A tryptophan on a loop is the landmark of the binding site on this target, a regulator of ribonuclease activity B domain-containing protein from Pseudomonadota. The site also takes in a helix and a set of strands where acidic side chains lie among aromatic and aliphatic ones. All structures and binding effects described here are predicted by computation; none comes from an experiment.

Target sequence: MMTKEDVTELFANIAENAPWDLSQPLLWGYYFTNPTSEPLEQAATLLALQGYRPVELYQPELDDPAAPPVWVLHVEKAEVHGVDSLHARNGELMAFAQDNLLASYDGMDVGPVAAP

Starting minibinder, 73 residues: GVLEEAVAYLRNMDYYDKAAGLLSLYAGSDDEPVSRAKARMIVRAQLKRYARAREVEVSDREIREALDEFFSQ

The two are predicted to dock like this:
């Protein structure tokens, strides 16, 4: 899990290098992984009730094609984050994954809400 | 097409290398911030966001081809 110091550095890097305005809503994506899809389907329903939008539940390409398949749930939410709120969200989603017996909360990404 | 534009857009930002905040996933097992599979997953999501914002539907094959192009450099 990212430390608060890691999150601080992330925001500094976005502010310096990306064309996005962190003071405005951005599209934050959140990712969960599990060996089977059914717990992720259930998680998607619970997250939708909390205002996340389930984007996709799929089996990603693996670095090792001989490895067992895994499933990824991608959800997103248009929102404003700062260091404190994103750090808290990562902790909340890690706890959510543990509480729902998902293999992992993999982290987040960010992109613009509107077309660049 | 739209995915060629998306690849150019992401490359102009130097998306993967400039730490645009994208793959700040767990650095749980090594010094690498992200595995190659996770990097492809995140860029895939960005390509789909770009196409969706332009209201253009894209196939899984087109996305895979754009990913291969993005990471070929």
């Amino acid at each position: 899990m990212m430390t608060k110091e890691d999150v601080t550095e992330l925001f500094a890097n976005i502010a310096e290098n990306a064309p996005w305005d962190l003071s405005q809503p951005l599209l934050w994506g959140y990712y969960f992984t599990n060996p089977t899809s059914e717990p992720l389907e259930q998680a998607a329903t619970l997250l939708a009730l909390q205002g996340y939008r389930p984007v996709e539940l799929y089996q990603p390409e693996l670095d090792d094609p001989a490895a067992p398949p895994v499933w990824v749930l991608h959800v997103e939410k248009a929102e404003v984050h700062g260091v404190d709120s994103l750090h808290a969200r990562n902790g909340e989603l890690m706890a959510f994954a543990q509480d729902n017996l998902l293999a992992s909360y993999d982290g987040m990404d960010v992109g613009p809400v509107a077309a660049p | 097409g739209v995915l060629e534009e998306a690849v150019a857009y992401l490359r102009n930002m130097d998306y993967y290398d400039k730490a645009a905040g994208l793959l700040s996933l767990y650095a749980g097992s090594d010094d690498e911030p992200v595995s190659r599979a996770k990097a492809r997953m995140i860029v895939r999501a960005q390509l789909k966001r770009y196409a969706r914002a332009r209201e253009v539907e894209v196939s899984d094959r087109e996305i895979r081809e754009a990913l291969d192009e993005f990471f070929s450099q």

At the outset, the binder's first helix and the following loop meet that tryptophan, Trp20, and a short binder strand lies by the target's Asp106. The binder's second helix presents basic side chains to the target's Glu56, Glu61, Glu76 and Asp109. Every mutation is in the binder, and each mutant is made from, and compared with, the best design so far.

## Mutant 1: Tyr9Phe and Gly21Thr

Tyr9, in the first helix, hydrogen-bonds to the target's Trp20 and rests against its Pro116, while loop residue Gly21 has no lasting contact. With Tyr9Phe and Gly21Thr, predicted binding is weaker. Neither new residue holds a contact, and the binder's Tyr15 leaves Trp20. The missing hydroxyl may loosen this region, though threonine could also strain the loop.

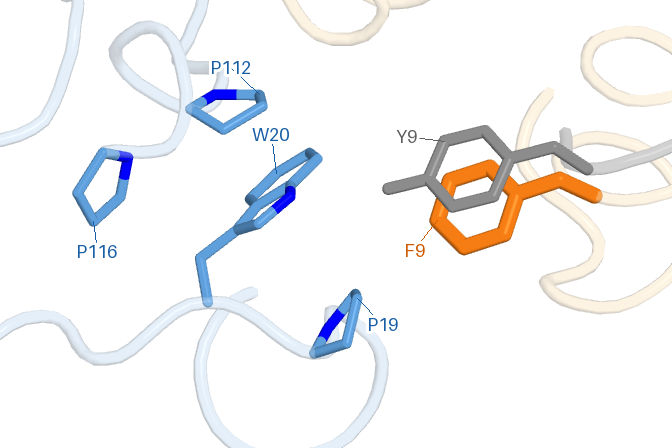
Tyr9Phe, with the old side chain in gray, the new one in orange, and target residues Pro19, Trp20, Pro112 and Pro116 in blue. Dashes in these pictures mark polar contacts in a single prediction; some don't hold up in repeat predictions, and the text doesn't count them.

## Mutant 2: Tyr26Thr and Lys48Tyr

Tyr26Thr shrinks a strand residue that lies against the target's Met94, Tyr105 and Asp106, and Lys48Tyr replaces a second-helix lysine paired with its Glu56. Predicted binding weakens, and the binder can no longer be placed reliably. Losing either the aromatic packing or the salt bridge could be responsible.

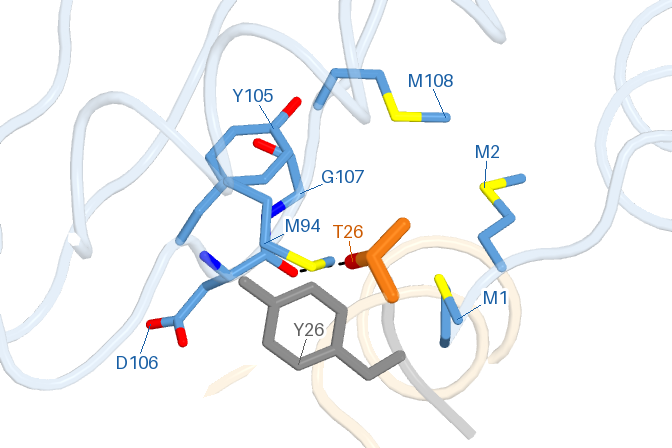
Tyr26Thr among target residues including Met94, Tyr105 and Asp106.

## Mutant 3: Leu22Ala and Arg44Met

Leu22Ala trims a loop residue that grazes the target's Leu10 and Met108 to Val110. Arg44Met replaces a second-helix arginine that forms a salt bridge with the target's Glu56 and leans on its Tyr58. The result is weaker predicted binding. The binder shifts, Ala22 only brushes the target's Met108, and Met44 finds no steady partner, plausibly because it lacks the charge to engage Glu56.

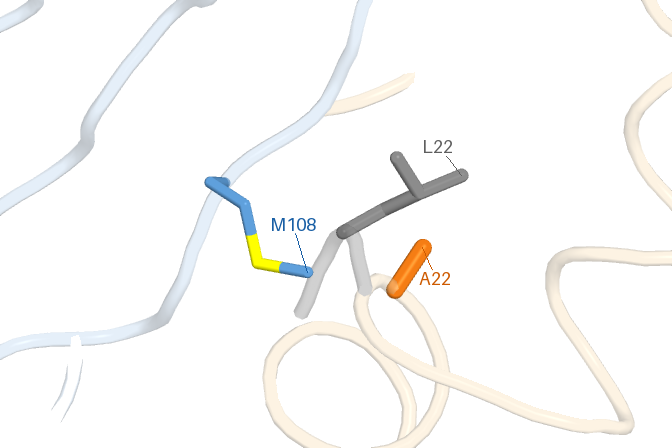
Leu22Ala near the target's Met108, with the old binder superimposed on the new pose.

## Mutant 4: Leu22Asn, Ala37Leu and Arg44Glu

Leu22Asn makes the same lightly engaged loop position polar, Ala37Leu enlarges a second-helix residue whose backbone hydrogen-bonds to the target's Asp63, and Arg44Glu reverses the charge facing its Glu56. Predicted binding is far weaker, with no dependable arrangement of the complex. Repulsion from Glu56 is a likely contributor, although the three effects are not separated here.

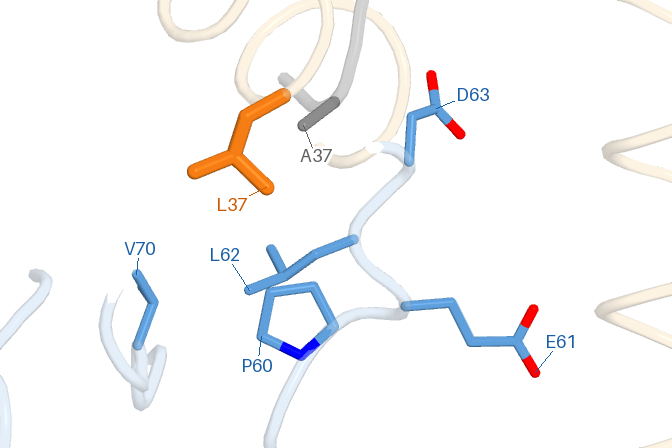
Ala37Leu beside target residues Pro60 to Asp63 and Val70.

## Mutant 5: Arg49Met and Arg64Asn

Arg49, in the second helix, touches the target's Leu27, hydrogen-bonds to its His74 and pairs with its Glu76 and Asp109. Arg64, in the third helix, just reaches the target's Glu61. Arg49Met with Arg64Asn makes predicted binding much weaker and leaves the binder's position uncertain. The lost polar network of Arg49 is the more obvious suspect, but both mutations remove positive charge opposite an acidic surface.

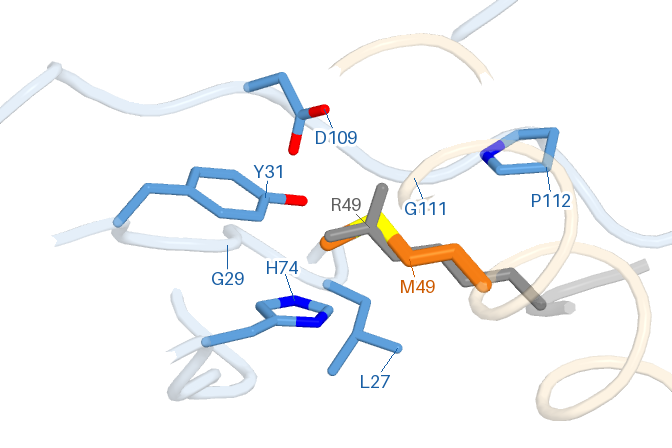
Arg49Met with target residues including Leu27, His74 and Asp109.

## Mutant 6: Asp60Glu

Asp60Glu lengthens a third-helix side chain that has no regular contact with the target. Predicted binding is essentially unchanged, and the starting design is kept. Glu60 approaches the like-charged Glu56 of the target, apparently at little net cost.

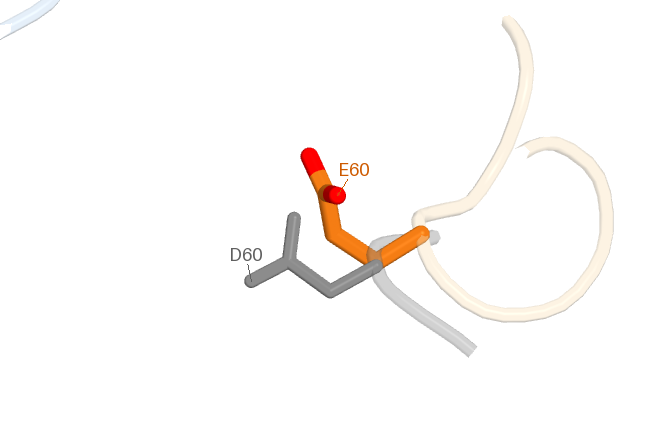
Asp60Glu, with no target residue near enough to be drawn.

## Mutant 7: Tyr26Phe and Arg44Asp

Tyr26Phe removes the hydroxyl from the ring beside the target's Met94, Tyr105 and Asp106, while Arg44Asp replaces the arginine at its Glu56 and Tyr58. Binding is predicted to be weaker, and no trustworthy placement emerges. An aspartate would be expected to repel Glu56, though the hydroxyl may matter too.

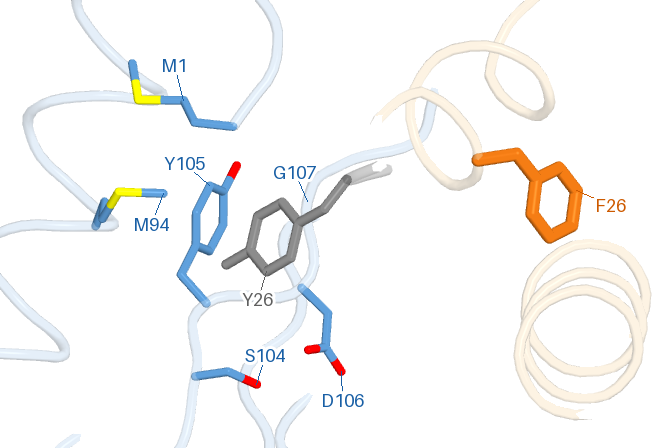
Tyr26Phe superimposed on the earlier pose, near the target's Met94, Tyr105 and Asp106.

## Mutant 8: Arg44Trp, Gln46Val and Arg52Val

All three mutations fall in the second helix. Arg44Trp replaces a partner of the target's Glu56, Gln46Val an amide bonded to its Val110 backbone, and Arg52Val an arginine paired with its Glu76 but close to its Arg53. Predicted binding becomes far weaker. The complex is too uncertain to assign contacts, but these largely nonpolar replacements probably suit the acidic surface poorly.

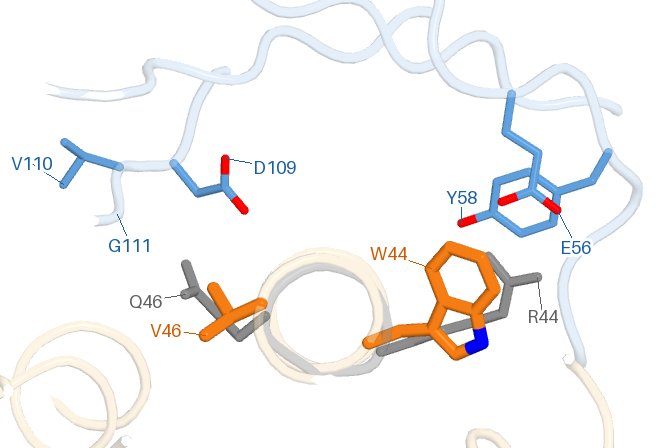
Arg44Trp and Gln46Val overlaid on the earlier pose, with the target's Glu56, Tyr58 and Asp109 to Gly111.

## Mutant 9: Arg54His

Arg54His alters a second-helix residue that skims the target's terminal Ala115 and Pro116. Predicted binding is stronger, and this becomes the best design so far. His54 settles against Ala115, although the binder's Arg49 loses its hydrogen bond to the target's His74. A compact ring may fit this small nonpolar patch better than a long, charged chain.

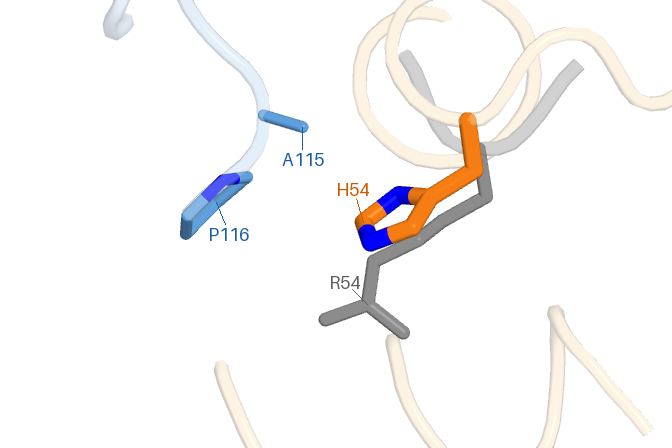
Arg54His beside the target's Ala115 and Pro116.

## Mutant 10: Tyr15Phe and Tyr26Thr

In the design carrying His54, loop residue Tyr15 rests on the target's Trp20, and Tyr26 on its Met2 and Asp106 to Met108. Tyr15Phe and Tyr26Thr together give weaker predicted binding. Phe15 keeps Trp20 and adds the target's Asn17 and Ala18, whereas Thr26 hardly reaches Met2. The lost strand packing seems to outweigh any gain in the loop.

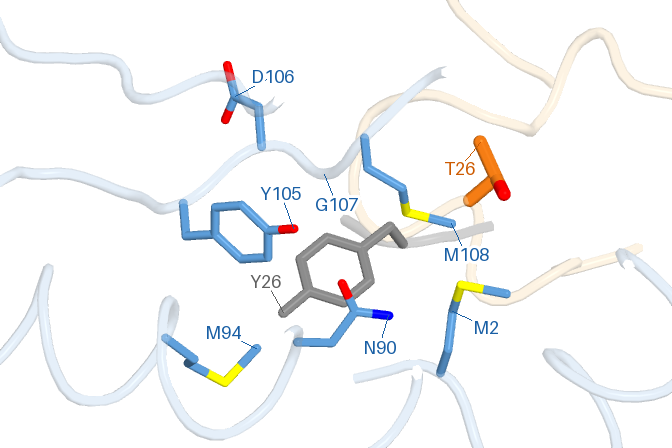
Tyr26Thr with target residues including Met2, Asp106, Gly107 and Met108.

## Mutant 11: Tyr26Glu and Arg49Thr

Tyr26Glu replaces the ring covering the target's Met2 and Asp106 to Met108, and Arg49Thr shortens the side chain that reaches its Leu27, Glu76 and Asp109. Much weaker binding is predicted, without a well-defined complex. Adding an acid near Asp106 while removing a positive charge probably compounds the loss of packing.

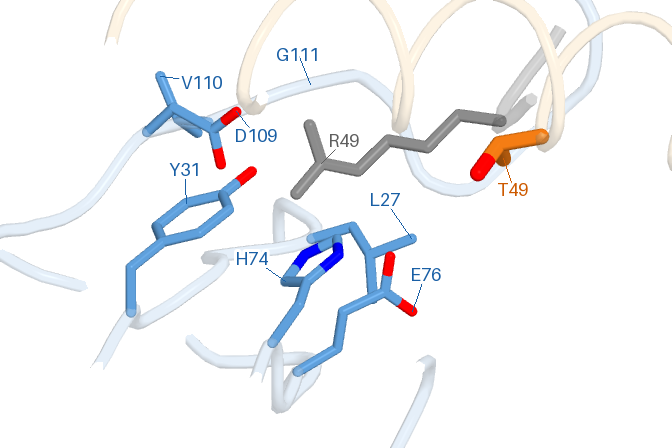
Arg49Thr placed on the earlier pose, with target residues including Leu27, Glu76 and Asp109.

## Mutant 12: Ala37Ile

Ala37 touches the target's Leu62 and bonds through its backbone to the target's Asp63. Ala37Ile weakens predicted binding. Ile37 contacts the target's Pro60 and Leu62, and the binder's Arg36 gains a salt bridge to Asp63, but hydrogen bonds to Asp63 from binder positions 35 and 37 disappear. The branched side chain may disturb the close fit to this loop.

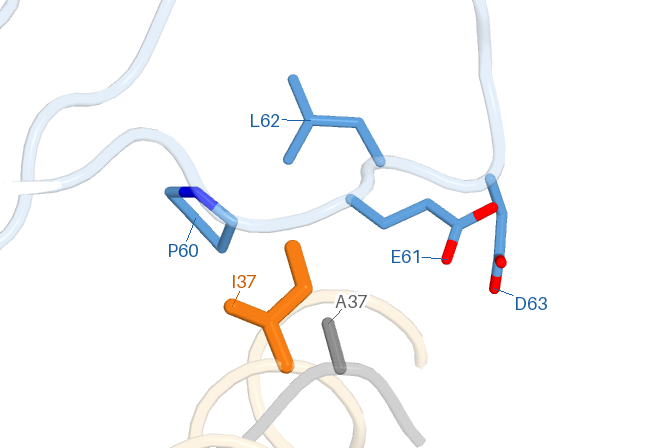
Ala37Ile against target residues Pro60 to Asp63.

## Mutant 13: Arg44Glu

Arg44Glu now appears alone, replacing the arginine that engages the target's Glu56 and Tyr58. Predicted binding is far weaker, and the binder has no reliable position. This charge reversal is therefore sufficient for a large loss, most likely because attraction to Glu56 turns into repulsion.

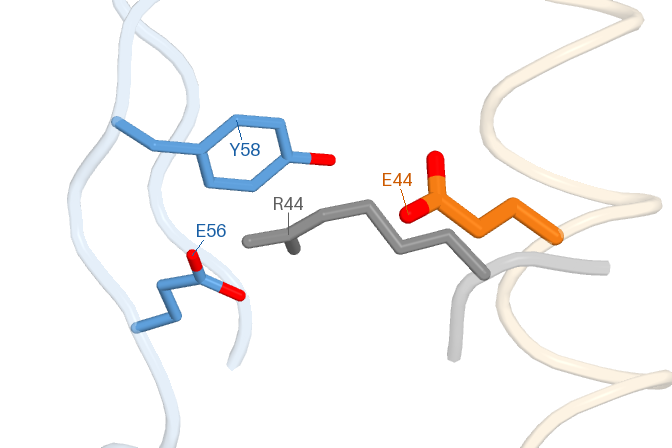
Arg44Glu with the target's Glu56 and Tyr58.

## Mutant 14: Met13Leu, Leu22Lys and Ser29Ala

Met13Leu changes a first-helix residue lying on the target's Pro19 and Trp20, Leu22Lys a loop residue now against its Leu10, and Ser29Ala a loop residue without a lasting contact. Predicted binding grows stronger, and all three join His54 in the best design so far.

Leu13 meets the target's Ala18, Lys22 forms a salt bridge with its Glu9, and Ala29 makes backbone-to-backbone hydrogen bonds with its Met1 and Asp106. The binder's Leu25 gains packing against the target's Ile14 and Trp20, although Tyr9 gives up its bond to Trp20. The new charge pair and backbone bonds may both help, but no single mutation can be credited.

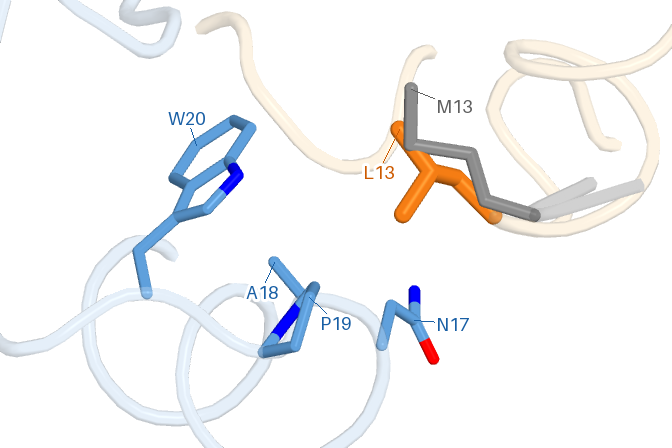
Met13Leu beside target residues Asn17 to Trp20.

## Mutant 15: Ala37Leu

Ala37Leu enlarges the alanine that now sits against the target's Leu62 and Asp63, with a backbone hydrogen bond to the latter. The mutant has weaker predicted binding. Leu37 reaches the target's Pro60 and Leu62, but the binder shifts, losing that hydrogen bond and the salt bridge from Lys22 to the target's Glu9. Accommodating the extra bulk appears to cost contacts elsewhere.

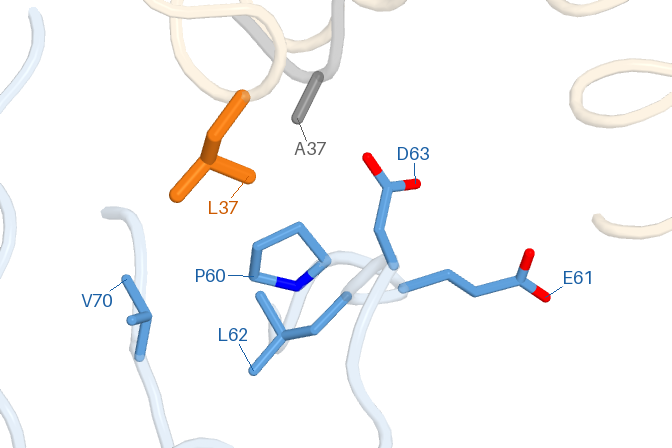
Ala37Leu with the target's Pro60 to Asp63 and Val70.

## Mutant 16: Asp31Gly and Ala37Leu

Ala37Leu, again replacing the alanine at the target's Leu62 and Asp63, is combined with Asp31Gly at a loop position that has no steady contact. Predicted binding is stronger, and both mutations are carried forward. Leu37 lies against the target's Pro60 and Leu62, and the binder's Arg36 pairs with Asp63, while its Arg40 parts from the target's Glu61.

Only Asp31Gly distinguishes this mutant from the previous one, so it makes the difference when leucine is present. Contacts do not explain this, since Gly31 holds none. A more flexible or less acidic loop may let the leucine fit without displacing the binder.

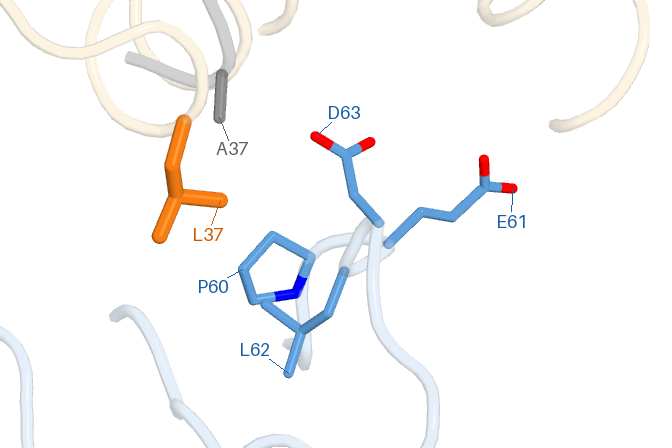
Ala37Leu next to the target's Pro60, Glu61, Leu62 and Asp63.

## Mutant 17: Ala29Glu, Ala45Ser and Arg49Met

Ala29Glu changes the residue whose backbone bonds to the target's Met1 and Asp106. In the second helix, Ala45Ser alters a contact with the target's Tyr31, and Arg49Met replaces an arginine that by now only rests on its Leu27. Predicted binding comes out weaker. Ser45 adds a hydrogen bond to Tyr31 and Met49 retains Leu27, but Glu29 merely brushes the target's Met2. The lost backbone bonds are a plausible cause, alongside a less favorable overall charge.

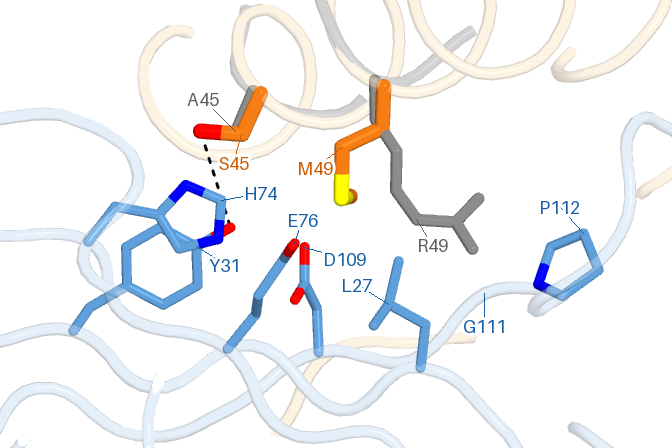
Arg49Met and Ala45Ser with target residues including Leu27, Tyr31, Glu76 and Asp109.

## Mutant 18: Tyr26Thr, Ala27Tyr and Ala29Leu

Tyr26 now bonds to the target's Asp106 backbone and covers its Gly107 to Asp109. Its strand neighbor Ala27 touches the target's Leu10 and pairs backbones with its Met108, as Ala29 does with its Met1 and Asp106. With Tyr26Thr, Ala27Tyr and Ala29Leu, binding is predicted to be weaker. Thr26 bonds to the Met108 backbone and Tyr27 reaches the target's Met2, Asp6 and Leu10, but Leu29 only grazes Asp106. Backbone pairing is lost at binder positions 25, 27 and 29, suggesting that the new side chains spoil this segment's close approach.

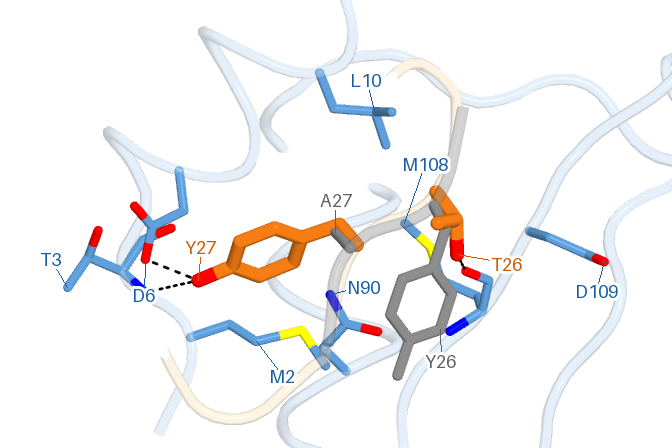
Ala27Tyr and Tyr26Thr with target residues including Met2, Asp6, Leu10 and Met108.

## The resulting design

Mutant 16 is the best design overall, with far stronger predicted binding than the start. It carries Met13Leu, Leu22Lys, Ser29Ala, Asp31Gly, Ala37Leu and Arg54His.

Final sequence: GVLEEAVAYLRNLDYYDKAAGKLSLYAGADGEPVSRLKARMIVRAQLKRYARAHEVEVSDREIREALDEFFSQ

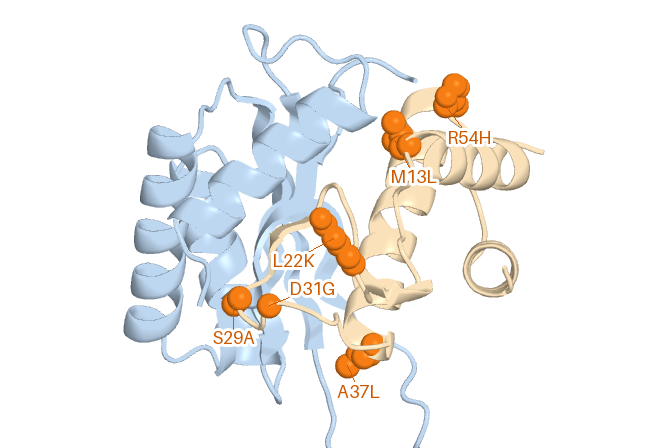
The final complex, with the target in pale blue, the binder in pale orange, and side chains that differ from the start as orange spheres.

## What the target asks of a binder

The predictions favor a positively charged second helix facing the target's acidic strands. The clearest case is the binder's Arg44, which shares the target's Glu56 with Lys48: every mutant that replaces it has weaker predicted binding. The same holds for Arg49, though it is never changed alone. The binder's Met41, Ile42 and Ala45 supply nonpolar packing around the target's Tyr31.

The predictions also favor close backbone pairing between binder residues 25 to 29 and the target's Asp106 to Val110, with tyrosine at binder position 26 and small side chains at 27 and 29. These preferences come from combined mutations, as does that for Lys22 opposite the target's Glu9. At the edges, histidine at binder position 54 suits the target's Ala115 and Pro116, while leucine at 37 suits its Pro60 and Leu62 only when accompanied by Gly31.

The changes to avoid, by these predictions, are acids at binder position 44, stripping the second helix of its basic residues, replacing Tyr26, crowding positions 27 and 29, and enlarging position 37 on its own.